Minibinder mutations against a DUF2935 domain

A phenylalanine flanked by glutamates and glutamines marks one side of the site on this target, a DUF2935 domain-containing protein from Bacillota. All structures and binding effects described here came from a prediction model, and none was measured.

Target sequence: MQFYYGEKMPLRILDEAEFWKQQEAEHTVVIKELVKNLESRYVEALNEWEKALTDTHQLVVRWIETKVRLPCKKNPELECRVNHLIRFCLHQSEQFIKLCRMIRDQSAAFQGNRTAQVVMNHIIRESEYFIGIAQTILYRC

Starting binder sequence: DIIELFFELLEILDEKDPELKEEFVKEFKEAKKEYKKVASKKGSSRRTIRRARRALHRKLLLAIVKVLQKQ

Folding the sequences together gives this model.
């Protein structure tokens, strides 16, 4: 996968963020359904994260719509704001993974549940993939 | 990774709910066929291919949620 996109970089990374923020929001719902009796502190955290990830997804969608309407205009301030958004998205995914690992490792409801552990590990790897893409794009350039 | 997840889930379903296994395999095969059709079609946009992949992943996760809720 080639990570350098030249003048199309802001739209390309926004497209990645749009996909993965929606996926991460969906994952918060899935996690709550993987086990019975998930501790209320984790359910509450996942509910808060679902809202935060959904809000981030909607913000990214709005920025994609802005860039589509002005594809031929170079605007350094707009590109700076997109870059700040993507850095936020990257950090948010890092914190989401920390929550997922905490639940996987510390929840009594997850202990002894092989299926839930396998699915949680898959969820974590999905967010790690986005982080890798975002890091490569943000810091290789 | 999705292939490994599929086989691990399939093994669990075969042990615990053979009827749900049949439904799970059918739904996954249909989603995989749809994904392959989109991914192999000339002119398919990256966005279209990614939406198909998301649909495949969603069906896999929903199927396993059904299994876990029966226990």

The 71-residue binder met the target through its first and third helices. Each mutant was made from the baseline, the best design up to that point, and its mutations were kept only if it became the new baseline.

It was through R58->I + L61->Q that the binder was first modified, and its predicted affinity fell steeply. On helix 3, R58 had formed a salt bridge with target E26, and L61 had rested against target V30. The mutant could not be placed reliably, perhaps because it gave up both a charge pair and a hydrophobic contact.

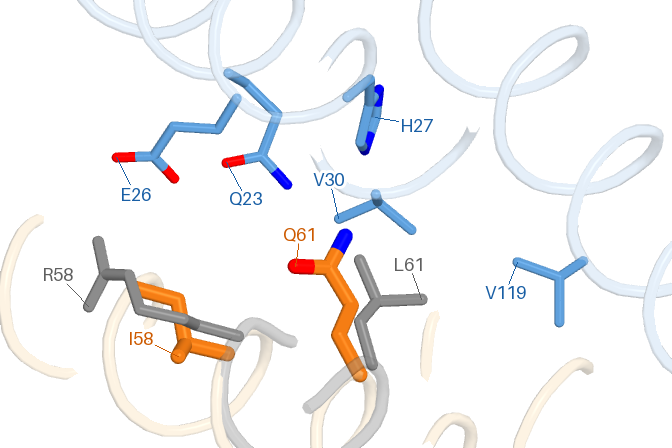
R58->I and L61->Q near target E26 and V30, with old side chains gray, new ones orange and target residues blue. Throughout, dashed lines are the polar contacts of just the one model drawn; the text counts only contacts that most of the models share.

Judged against the baseline, R53->Q + Q69->R conferred essentially no change in predicted binding. These helix 3 positions lost a salt bridge to target E126 and a hydrogen bond to target E33, respectively, so both interactions seemed dispensable.

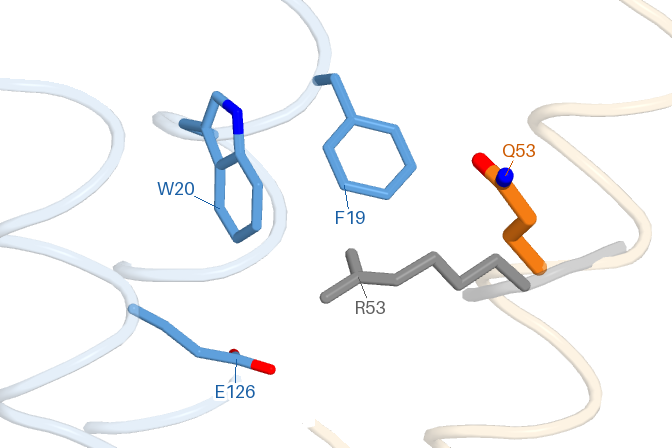
R53->Q beside target F19, W20 and E126.

In this binder, E4->R + K16->E greatly boosted predicted binding and gave a new baseline. Neither helix 1 position had held a steady contact. Now binder E16 paired with target R114, which a lysine would tend to repel. R4 lay against target R125 despite their like charges, and binder E8 gained a salt bridge to that arginine. The new charge pairs plausibly helped, though neither mutation was tested alone.

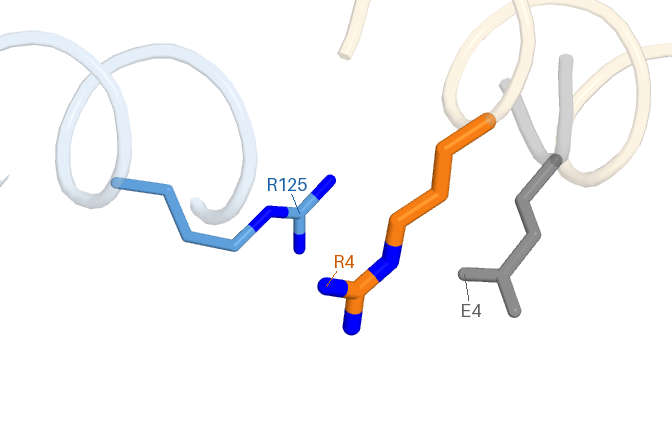
E4->R beside target R125.

With I12->D + R54->S, predicted affinity fell and the binder shifted position. I12, on helix 1, had lain against target R114 and V118, whereas aspartate held neither. On helix 3, serine still touched target F19 but lost the arginine's hydrogen bond to target Q22. Both replacements may have been too short.

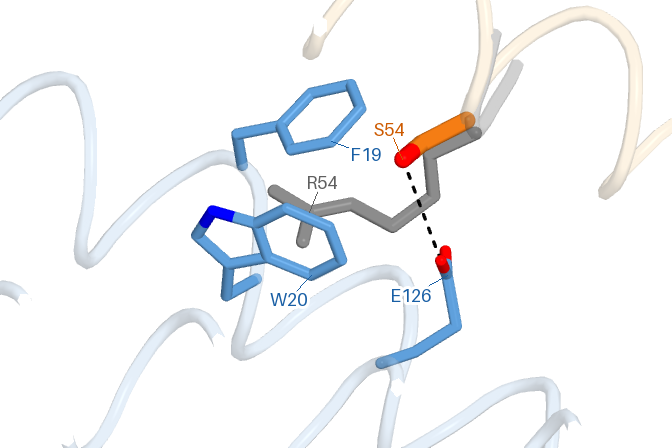
R54->S near target F19, W20 and E126, with the old binder laid onto the new pose.

Against the baseline, I12->V + H57->E left predicted binding about level. Valine kept contact with target R114 but not V118. On helix 3, glutamate retained the histidine's hydrogen bonds to target Q23 and H122 and traded the one to E126 for one to H27, at the price of a like charge near E126.

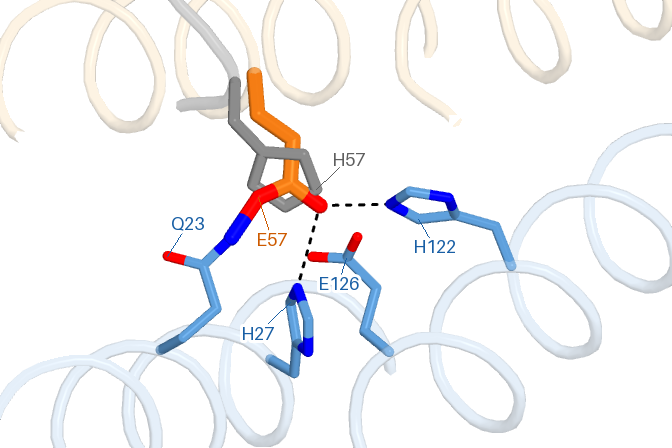
H57->E among target Q23, H27, H122 and E126.

L5->A + R54->V + H57->T sharply reduced predicted binding, leaving no dependable binding pose. L5, on helix 1, had covered target V119 and H122, while R54 and H57 had hydrogen-bonded to target Q22, Q23, H122 and E126 between them. Shortening all three probably removed too much of the interface.

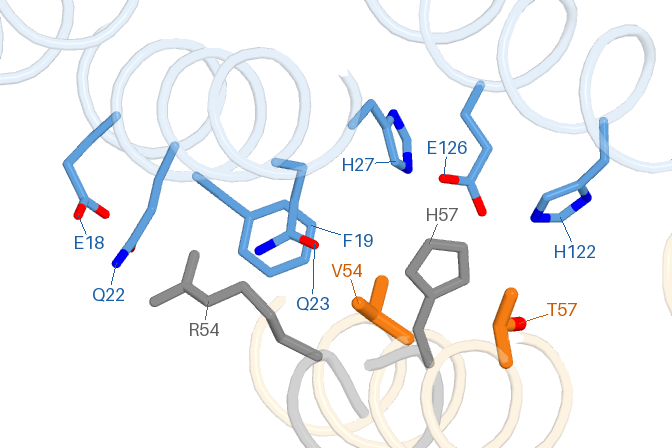
R54->V and H57->T near target F19, Q22, Q23, H27, H122 and E126.

The binder was next modified through H57->E + V65->I, and its predicted affinity rose, making this the baseline. E57 again bonded to target Q23, H27 and H122, and binder R54 gained a hydrogen bond to Q23. On helix 3, I65 lay against target E33 as valine had. Since H57->E had been neutral alongside I12->V, either the larger I65 helped or the smaller V12 had masked a gain.

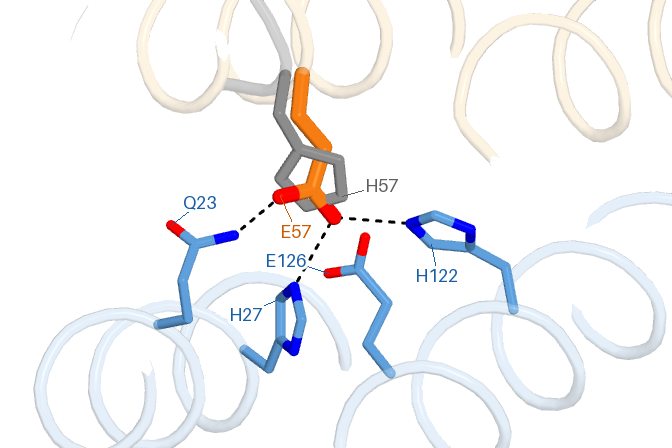
H57->E with target Q23, H27, H122 and E126.

Judged against that baseline, L9->V + R53->G + L61->F conferred improved predicted binding, and all three were carried forward. Where L61 had touched only target V30, phenylalanine also reached H27, V119 and H122, bridging two target helices. On helix 1, position 9 moved from target V118 to T115, while glycine gave up the salt bridge to target E126. The broad aromatic contact was the likeliest benefit, although it was not isolated.

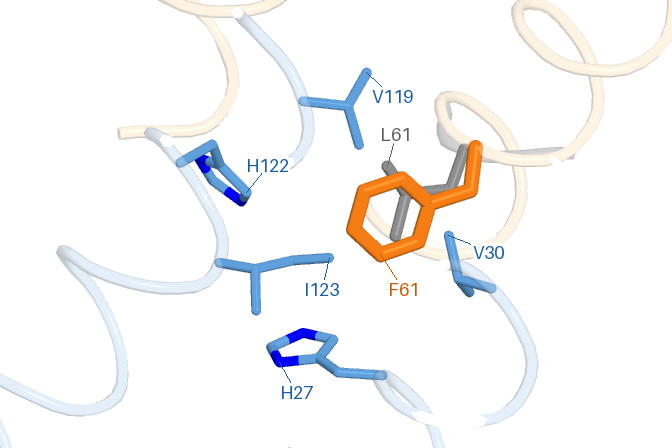
L61->F among target H27, V30, V119, H122 and I123.

In this binder, E16->Q + R50->M did not appreciably alter predicted binding. Glutamine only grazed target R114. On helix 3, methionine lost the arginine's salt bridge to target E16 but stayed against F19. A new bridge from binder R47 to target E18 may have offset the losses.

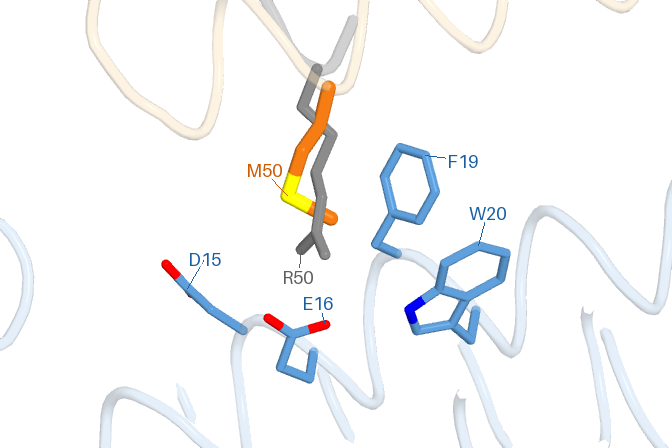
R50->M beside target D15, E16, F19 and W20.

With D1->N + L5->R + E8->N, predicted affinity plunged and the model found no convincing placement. D1, at the binder's tip, had only brushed target H122. L5 had covered target V118, V119 and H122, and E8 had touched V118 and paired with R125. Putting a charge on that largely hydrophobic patch while removing the neighboring salt bridge was the probable cause.

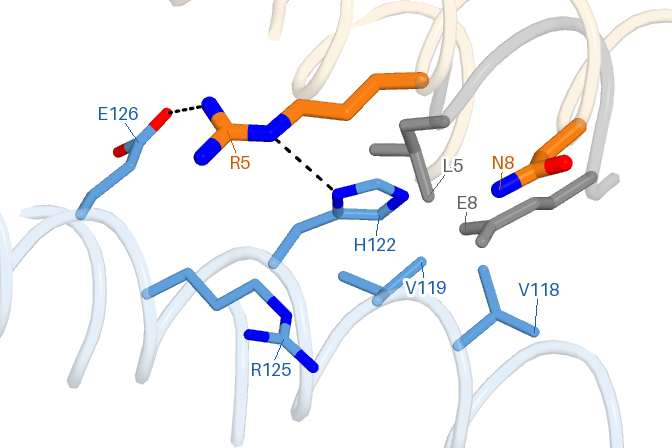
L5->R and E8->N near target V118, V119, H122 and R125.

Compared with the baseline, I12->N + R54->Q + I64->M conferred much weaker predicted binding. Asparagine left target V118 for T115. Q54 kept hydrogen bonds to target Q22 and Q23 but not to the F19 backbone, and M64, on helix 3, still met target V119. Binder L5 also lost V118, and binder E15 its salt bridge to target R114, suggesting a loosened helix 1.

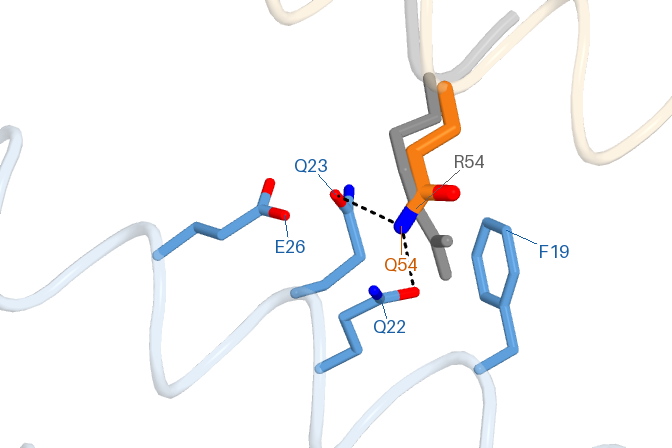
R54->Q beside target F19, Q22, Q23 and E26.

E57->R + I64->V reduced predicted binding. Arginine paired with target E126 and still bonded to H27, but lost the hydrogen bonds to Q23 and H122. Binder R54 also lost its bonds to target Q23 and the F19 backbone, and V64 scarcely reached target V119. The better charge match apparently could not repay the disturbed bonding and thinner packing.

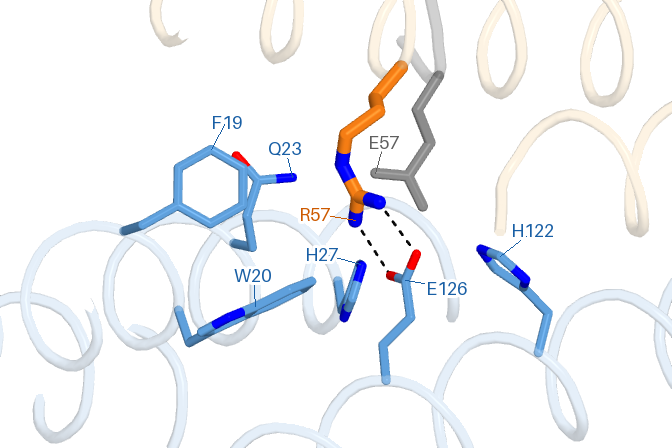
E57->R among target W20, Q23, H27, H122 and E126.

When the binder was modified through R4->W + E16->A + L68->F, its predicted affinity dropped heavily. Tryptophan made only glancing contact with target R125, and alanine lost the bridge to target R114. Near the end of helix 3, F68 kept target T115 but lost L34. Losing the R114 bridge had been tolerated with E16->Q, so the bulky rings may have mattered more.

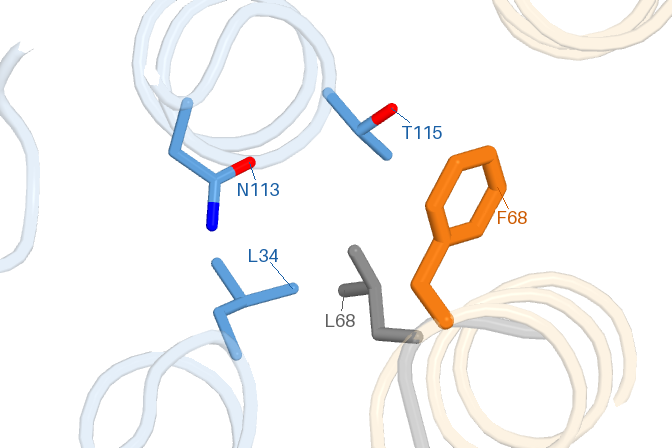
L68->F near target L34, N113 and T115.

Judged against the baseline, E8->G + L68->P conferred diminished predicted binding. Glycine lost the salt bridge to target R125 and most contact with V118, while proline no longer held target L34 or T115. Both residues also tend to destabilize helices, which may have added to the cost.

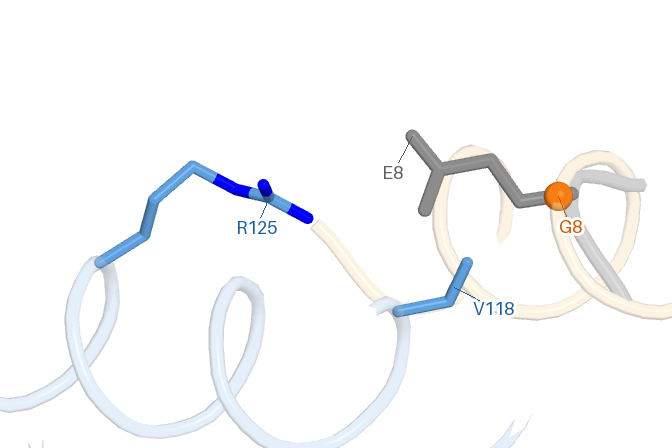
E8->G beside target V118 and R125.

In this binder, D1->E + R50->F + I64->T strongly reduced predicted binding and displaced the pose. E1 gained a salt bridge to target R125, but F50 left target F19 for the charged R12, D15 and E16. The smaller, polar T64 lost target V119, and binder L5 came away from target V118 and V119. Uncovering these valines probably outweighed the new charge pair.

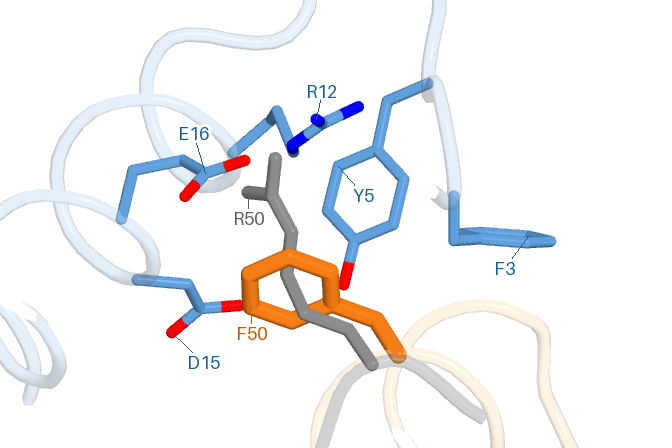
R50->F near target R12, D15 and E16, with the old binder laid onto the new pose.

With I2->V + R54->K + L68->Q, predicted affinity held about steady. Position 2, on helix 1, still only skimmed target H122. Lysine lost hydrogen bonds to target Q23 and the F19 backbone, but kept the one to Q22 and paired with E26. Q68 preserved contact with target L34 and T115, adding hydrogen bonds to N113 and the L34 backbone. Both seemed able to stand in for the original residues.

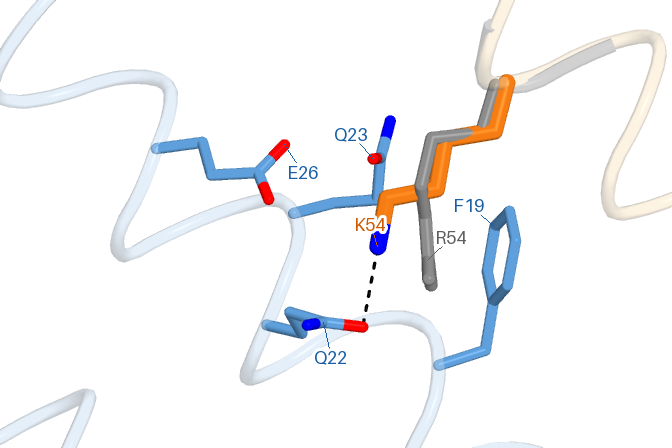
R54->K beside target F19, Q22, Q23 and E26.

The best design overall carried E4->R + L9->V + K16->E + R53->G + H57->E + L61->F + V65->I. It had a confidently modelled interface and was predicted to bind far better than the start.

Final binder sequence: DIIRLFFEVLEILDEEDPELKEEFVKEFKEAKKEYKKVASKKGSSRRTIRRAGRALERKLFLAIIKVLQKQ

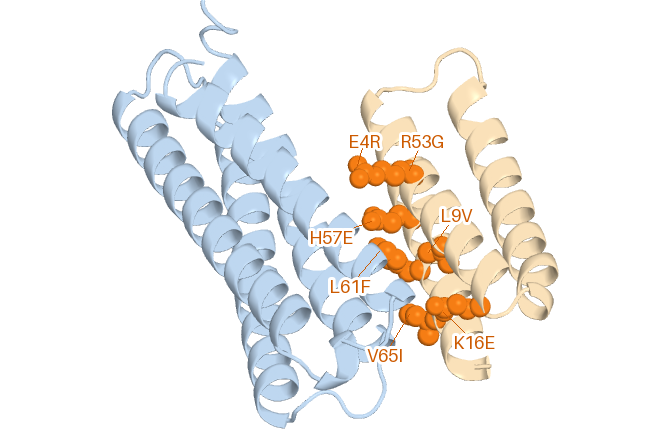
The final complex, with the target pale blue, the binder pale orange and side chains that differ from the start as orange spheres.

Although mutations were always tested in groups, the predictions favored hydrophobic cover for target V30, V118 and V119, supplied by binder L5, I12, F61 and I64. Around that core they favored acidic residues at binder 8, 15 and 16 facing target R125 and R114, and R58 facing target E26. Position 54 suited a long basic side chain reaching target F19 and Q22, and position 57 a glutamate bonding to target Q23, H27 and H122. Leucine or glutamine served at 68, while the salt bridges from 50 and 53 appeared optional. The predictions disfavored small or polar replacements in the core, short side chains at 54, and new charge pairs gained at the expense of packing or hydrogen bonds.